# A minibinder against a Mucilaginibacter DUF2750 protein

A lone tryptophan stands out in this site on the DUF2750 domain-containing protein from Mucilaginibacter, where glutamates and glutamines mingle with aliphatic side chains. The binder was a 93-residue miniprotein. All structures here were modeled, so every effect on binding is a prediction and not a measurement.

Target sequence: MESPEIVKHTWQQLVERLTTRFNSEGYQVVQFQHHDQVFGSCYIIWSNNQEALRLTWDGKECWFLLEETMLPISAQSPWQEIIVMPFDPDEHDALYAKTLIDDIMDSLE

Starting binder: HHEEEEEEELSEEDKIRLFDLMSELRKLAAKTRKAFAGNNELAQEAFALREEFYNAKDNLLFLDLSEEEAEEQFEIMENAKAEIRALIAEAQQ

The predicted pose of the binder on its target:
Amino acid sequence: MESPEIVKHTWQQLVERLTTRFNSEGYQVVQFQHHDQVFGSCYIIWSNNQEALRLTWDGKECWFLLEETMLPISAQSPWQEIIVMPFDPDEHDALYAKTLIDDIMDSLE
Amino acid sequence: HHEEEEEEELSEEDKIRLFDLMSELRKLAAKTRKAFAGNNELAQEAFALREEFYNAKDNLLFLDLSEEEAEEQFEIMENAKAEIRALIAEAQQ
Repeated sequence: MESPEIVKHTWQQLVERLTTRFNSEGYQVVQFQHHDQVFGSCYIIWSNNQEALRLTWDGKECWFLLEETMLPISAQSPWQEIIVMPFDPDEHDALYAKTLIDDIMDSLE
Repeated sequence: HHEEEEEEELSEEDKIRLFDLMSELRKLAAKTRKAFAGNNELAQEAFALREEFYNAKDNLLFLDLSEEEAEEQFEIMENAKAEIRALIAEAQQ
């Protein structure tokens, strides 16, 4: 029960921090998948007029994945990994989640 | 002649080299997003170079490579990084 909430909370904080950063770089949210998820997957996409960035929580692999691709977005888009951060909701706590978020944000500078 | 192929882990030195290359490319990608805003041709060229980089990384992580083959993949990664850096430098003139 508490494991799904830590993922959801971590996701929300990541999305807030990343949206602020990417908005300042000229990107806007263009798509998202909203689910009430236990071990499920969700994503959000930001785009400018050239490129798109995607954050994914993969509930099967248990990682946050940040990727990019060139426009236009299609089923055949070659999404390239920027960063992969494992997150095991059964082992990792709120302190780990904070460190993970900080590490992702620092690696984008 | 009974040599079985076993997945070999990268040496500690190669793991560090790979980590450093990944970190450097991430920083370069952030720079290309800014430097090539509004220049789709340069952005696409840099994206193709990143594809070459990531393909070589995947080969290092998931294929059973000889020492020579692994060094070839590292050289592909280094060359792609250098080319991206050169594109950024030209755009900033």

Each mutant was made from, and compared with, the best design up to that point, called the parent. Edits always refer to the binder.

## 1. R33M, N39T, Y54H

Predicted affinity fell sharply with R33M, N39T and Y54H. In the parent, binder Arg33 on helix 1 formed salt bridges with target Glu25 and Glu68 and lay against Tyr27. Binder Asn39 hydrogen-bonded through its backbone to target Gln50, and binder Tyr54 met target Gln80 and the Glu81 backbone. The mutant could not be placed reliably. Methionine cannot form salt bridges, a plausible cause, though the edits were not separated.

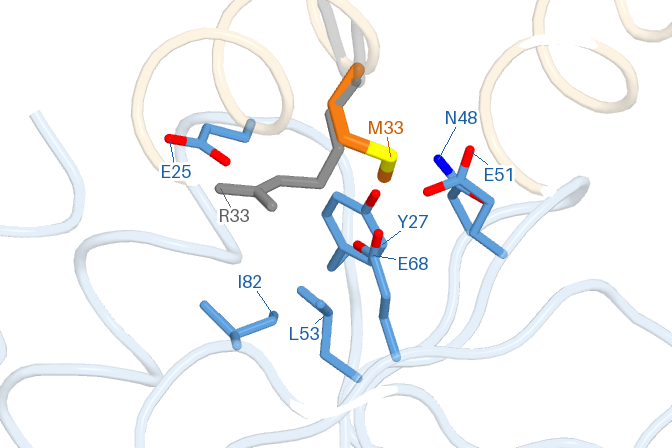
R33M overlaid on the parent's pose, with the old side chain gray, the new one orange, and target residues including Glu25, Tyr27 and Glu68 blue. Here and below, any dashes link polar atoms that lie close in one sampled model; the discussion ignores those that don't recur across predictions.

## 2. D20A

D20A left predicted affinity about unchanged. Neither aspartate nor alanine at this helix 1 position kept up a contact with the target. Binder Lys27 newly rested against target Glu109, with no evident benefit, and the parent was kept.

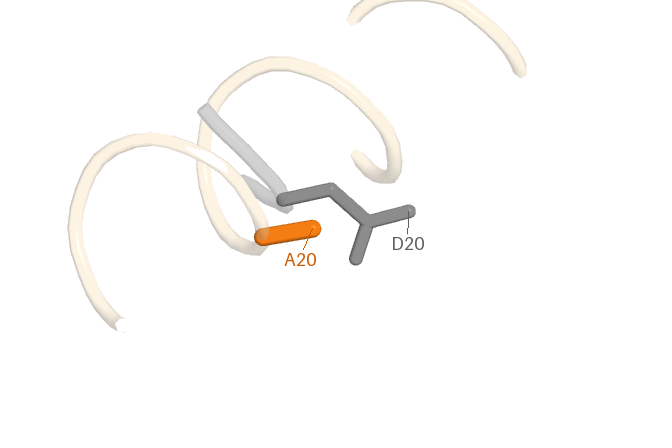
D20A, with no target residue near enough to draw.

## 3. R26I, F36L

R26I with F36L scored level with the parent and was not carried forward. Binder Arg26 had hydrogen-bonded to the backbone of target Ile82 and lain across Ile82, Ile83 and Ser107. Isoleucine gave up the bond but covered the same patch, suggesting that nonpolar bulk mattered more here. Binder Leu36 preserved the backbone hydrogen bond to target Gln50.

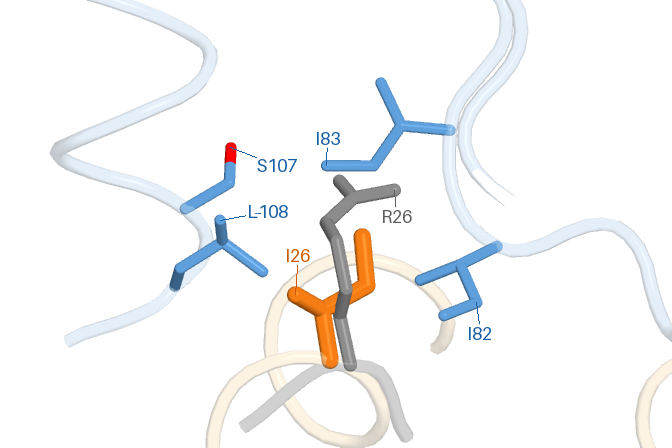
R26I beside target Ile82, Ile83, Ser107 and Leu108.

## 4. N40K, A43V

N40K and A43V together were predicted to destabilize the complex. Early in helix 2, binder Asn40 had only grazed target Gln50 and Met70, while binder Ala43 sat against Gln50. No dependable pose emerged. Branched valine may have crowded a spot suited to alanine, but the lysine could also have been responsible.

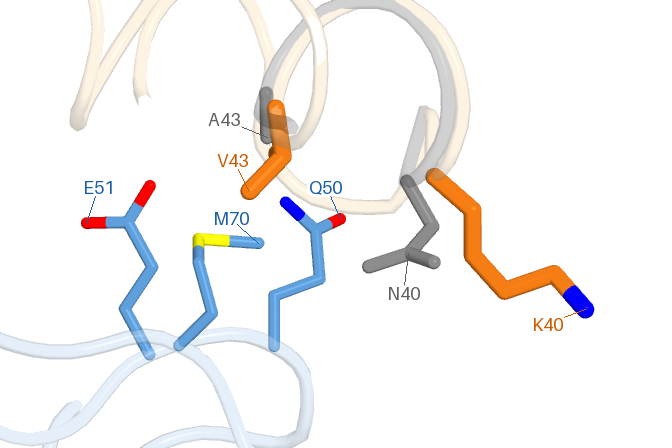
A43V and N40K overlaid on the parent's pose near target Gln50, Glu51 and Met70.

## 5. G38A, A43L, F47L

The calculation strongly disfavored G38A, A43L and F47L. Binder Phe47 on helix 2 had spread its ring over target Glu68, Thr69, Met70, Pro78 and Gln80, while binder Gly38 made a backbone hydrogen bond to target Gln50. The mutant's placement was uncertain. Leucine offers less flat surface than phenylalanine, alanine restricts a glycine turn, and position 43 had again been enlarged, so any of the three could have hurt.

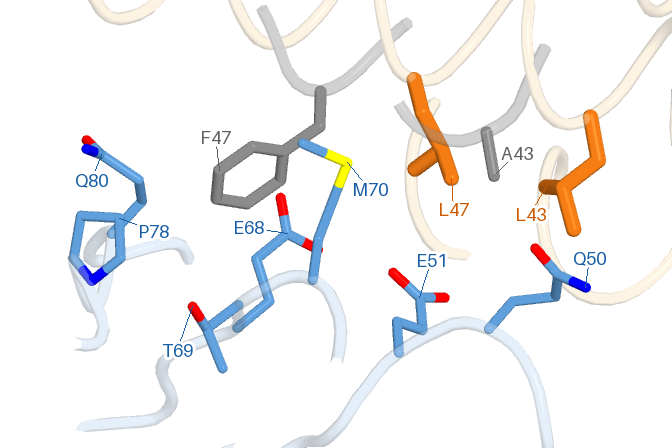
F47L and A43L near target Gln50, Glu68, Met70, Pro78 and Gln80.

## 6. E51Q

The predicted effect of E51Q was neutral. Glutamate and glutamine at this helix 2 position both leaned on target Gln80, so the contact apparently did not depend on charge. The parent stayed.

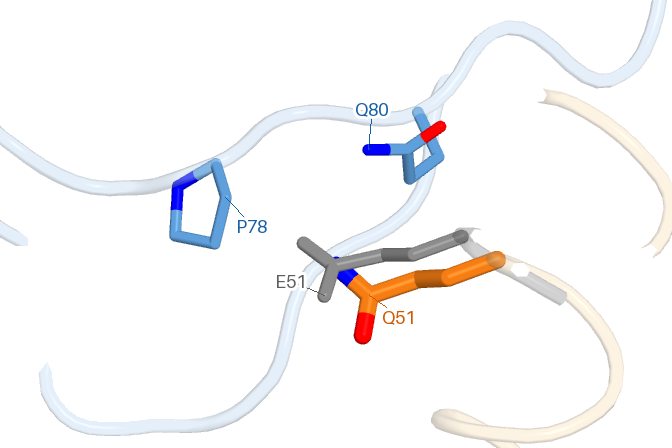
E51Q beside target Pro78 and Gln80.

## 7. N40Q, E51Q, Y54N

Predicted affinity rose with N40Q, E51Q and Y54N, and this mutant became the parent. Where binder Tyr54 had rested on target Gln80, Asn54 hydrogen-bonded to it and retained the bond to the Glu81 backbone. Binder Arg50 also reached that backbone, although binder Asp58 came close to the like-charged Glu81. Contacts at binder positions 40 and 51 were unaltered. A short amide seems well matched to this polar strand, but Y54N was never tested alone.

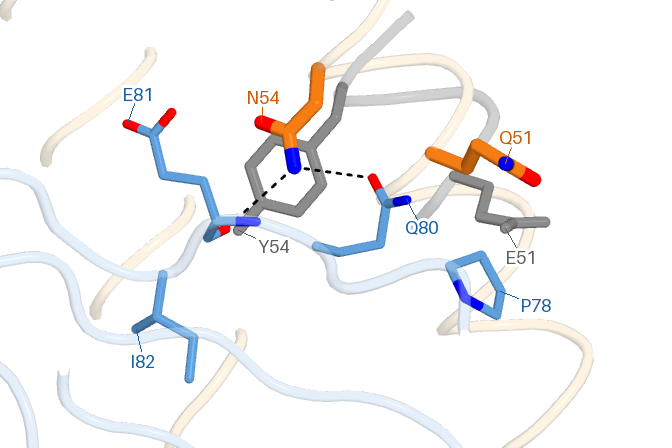
Y54N and E51Q beside target Pro78, Gln80, Glu81 and Ile82.

## 8. F36M

F36M scored above the parent and was carried forward. At the end of helix 1, methionine made the same backbone hydrogen bond to target Gln50 as phenylalanine, so that contact did not explain the gain. Elsewhere, binder Arg26 settled against target Ser107 and binder Arg50 against target Gln80. Methionine may have let the helices seat differently, although leucine here, paired with R26I, had brought no predicted gain.

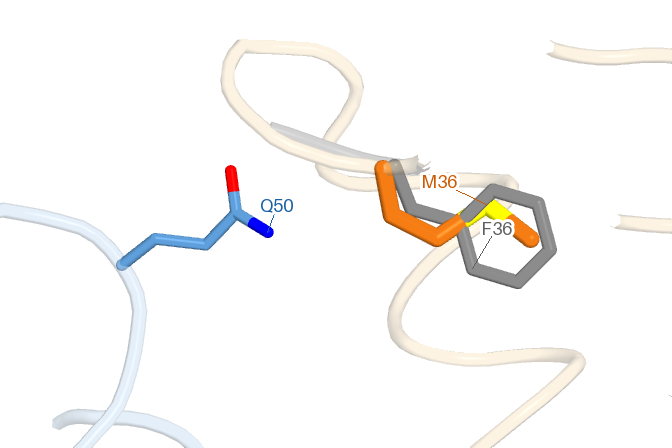
F36M near target Gln50.

## 9. R26N, R33K

R26N with R33K had a large negative predicted effect. In this parent, binder Arg26 covered target Ile83 and Ser107, while binder Arg33 paired with target Glu25 and touched Leu53. The model found no convincing arrangement for the mutant. Asparagine offers little nonpolar surface, and lysine keeps the charge without arginine's reach or broad hydrogen-bonding group. Either loss may have mattered.

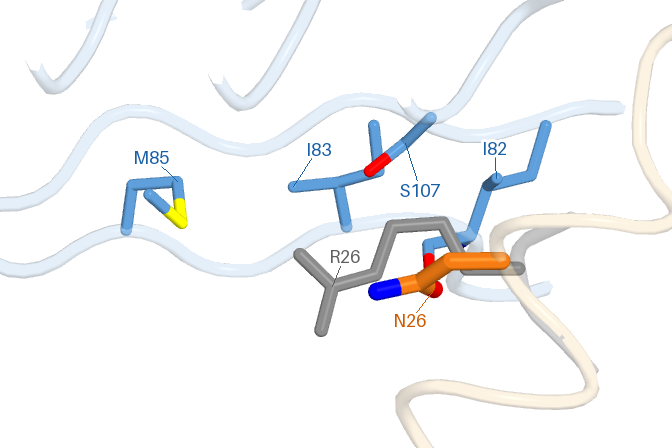
R26N overlaid on the parent's pose near target Ile82, Ile83, Met85 and Ser107.

## 10. A30V, Q44D, F47A

The mutant carrying A30V, Q44D and F47A scored far below the parent and had no trustworthy pose. Binder Ala30 had fitted against target Leu108, binder Gln44 against target Met70, and binder Phe47 across the patch around Met70 and Pro78. Removing the ring probably left that patch uncovered. Added bulk at 30 and a carboxylate facing an acidic target could also have contributed.

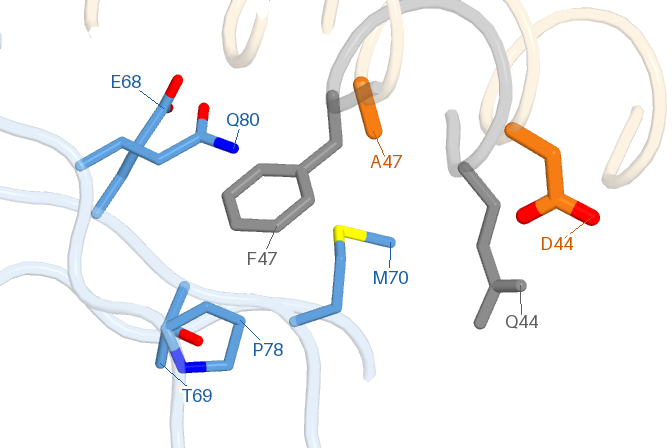
F47A and Q44D near target Glu68, Thr69, Met70, Pro78 and Gln80.

## 11. H1L, E3D

H1L and E3D made no appreciable difference to predicted affinity and were dropped. Both lay at the binder's N-terminus, without a lasting target contact before or after.

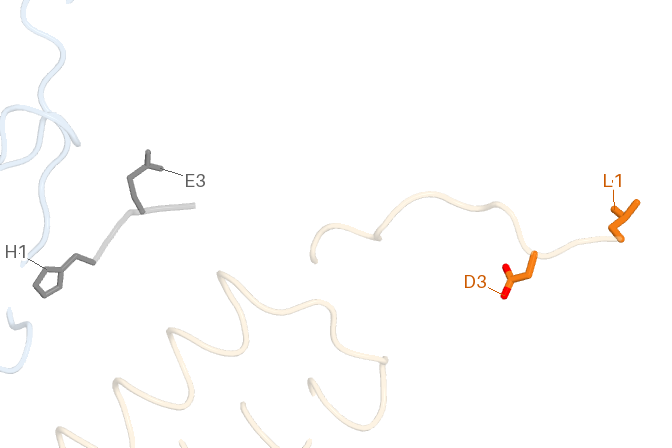
H1L and E3D, with the old binder overlaid on the new pose and no target residue near enough to draw.

## 12. R33S

R33S alone was predicted to destabilize the complex severely, and no reliable pose remained. Serine is too short to replace binder Arg33's salt bridge to target Glu25 or its contact with Leu53. Together with the methionine and lysine mutants, this suggested that the position needed arginine's combination of length, charge and hydrogen bonding.

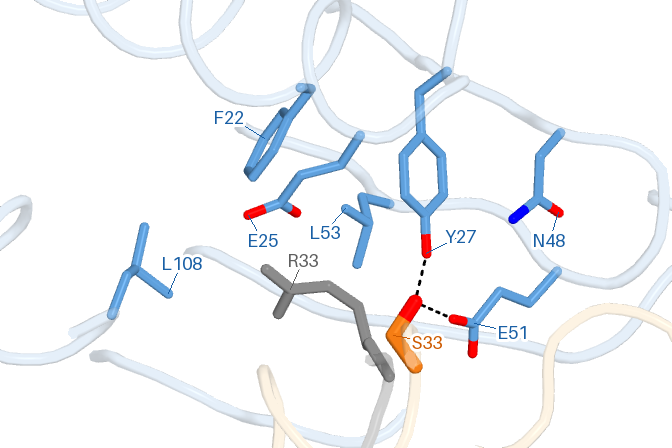
R33S near target Glu25, Tyr27, Glu51 and Leu53.

## 13. A37V, A46S

The calculation favored A37V with A46S, making this the new parent. Binder Val37, in the loop between helices 1 and 2, only brushed target Gln50, as alanine had, and position 46 made no stable contact. Binder Arg33 switched its salt bridge from target Glu25 to Glu68, while binder Ala30 and Gln44 lost touch with target Leu108 and Met70, respectively. These shifts did not clearly account for the gain.

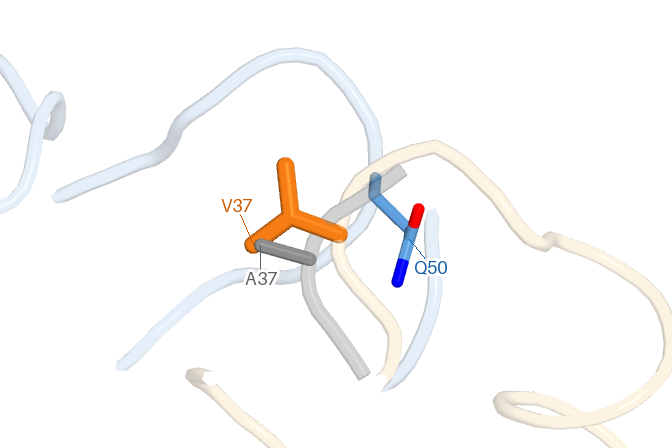
A37V beside target Gln50.

## 14. R26A, K57I

With R26A and K57I, predicted affinity fell. Binder Ala26 hardly reached the target Ile82 and Ile83 side chains that arginine had covered, and Ile57 on helix 2 gave up lysine's salt bridge to target Glu81. Binder Asn54 also lost its hydrogen bond to target Gln80. Regained contacts, from binder Ala30 to target Leu108 and from the binder Phe47 backbone to target Gln80, apparently did not compensate. Either edit could have driven the decline.

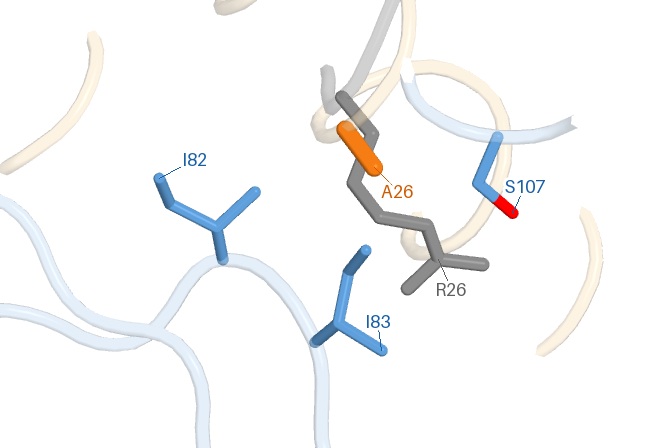
R26A near target Ile82, Ile83 and Ser107.

## 15. R26E, A30E

The predicted effect of R26E and A30E was strongly negative, leaving the binder's position unresolved. Binder Arg26 had covered target Ile82 and Ile83, and binder Ala30 had lain just at the edge of target Leu108 and Glu109. The new carboxylates would face nonpolar side chains bordered by target Asp106 and Glu109, so both burial of charge and repulsion were plausible penalties.

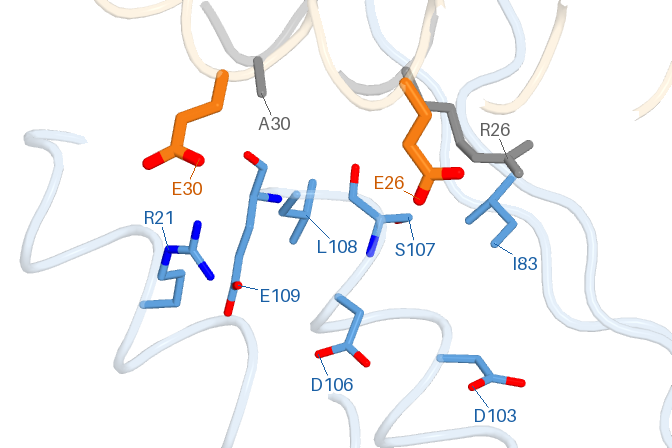
R26E and A30E overlaid on the parent's pose near target Ile83, Asp106, Leu108 and Glu109.

## 16. T32S, Q92E

T32S with Q92E was predicted to stabilize the complex, and both edits were kept. Neither position, on helix 1 and helix 3 respectively, held a target contact. Binder Arg26 recovered its hydrogen bond to the target Ile82 backbone, binder Ala30 returned to target Leu108, and binder Arg33 lay against target Glu51. Any benefit was presumably indirect.

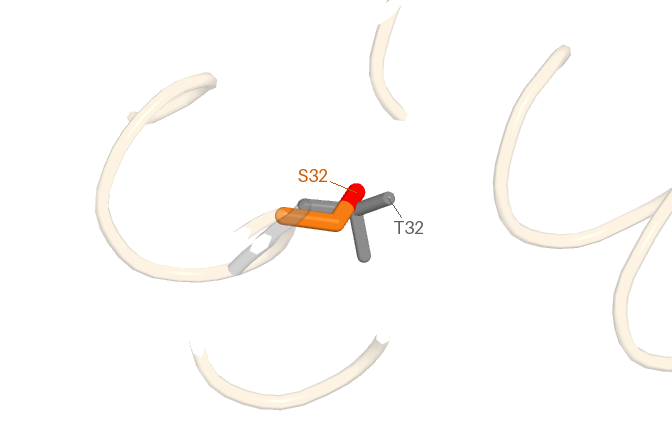
T32S, with no target residue near enough to draw.

## The best design and what the target wants

Mutant 16 was the best overall, scoring far above the start with a confidently modeled interface. It carried T32S, F36M, A37V, N40Q, A46S, E51Q, Y54N and Q92E.

Final binder: HHEEEEEEELSEEDKIRLFDLMSELRKLAAKSRKAMVGNQELAQESFALRQEFNNAKDNLLFLDLSEEEAEEQFEIMENAKAEIRALIAEAEQ

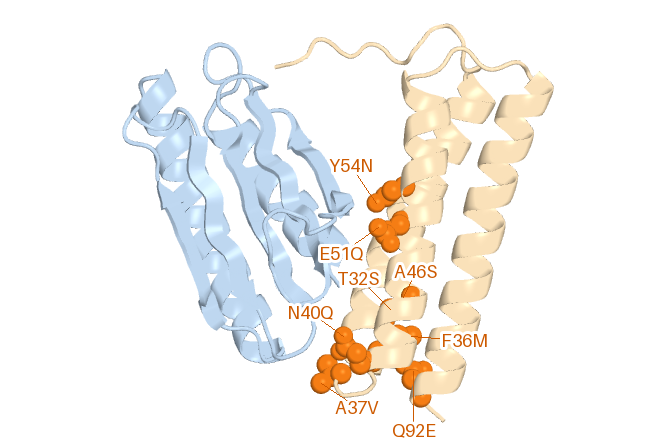
The final complex, with the target pale blue, the binder pale orange, and side chains that differ from the start as orange spheres.

The predictions favor a binder that meets this acidic site with positive charge. Arginine at binder position 33 has the firmest support, pairing with target Glu25 or Glu68. In the final model, binder Lys34 met target Glu25, Arg50 met target Glu51 and Glu68, and Lys57 met target Glu81. The target's Trp63 was touched by binder His2, a position never edited.

Among the nonpolar contacts, the predictions favor an aromatic ring at binder position 47 over target Met70 and Pro78, and substantial aliphatic surface at 26, from arginine or isoleucine, over target Ile82 and Ile83. They also lean toward small residues at binder positions 30, 38 and 43, and a short amide at 54 facing target Gln80. These preferences rest on combined edits. Methionine at 36, where the backbone bonds to target Gln50, was favored on its own.

The changes to avoid, by these predictions, are replacing binder Arg33, shrinking Phe47, crowding Ala43, and putting small or acidic side chains at 26 or an acid at 30.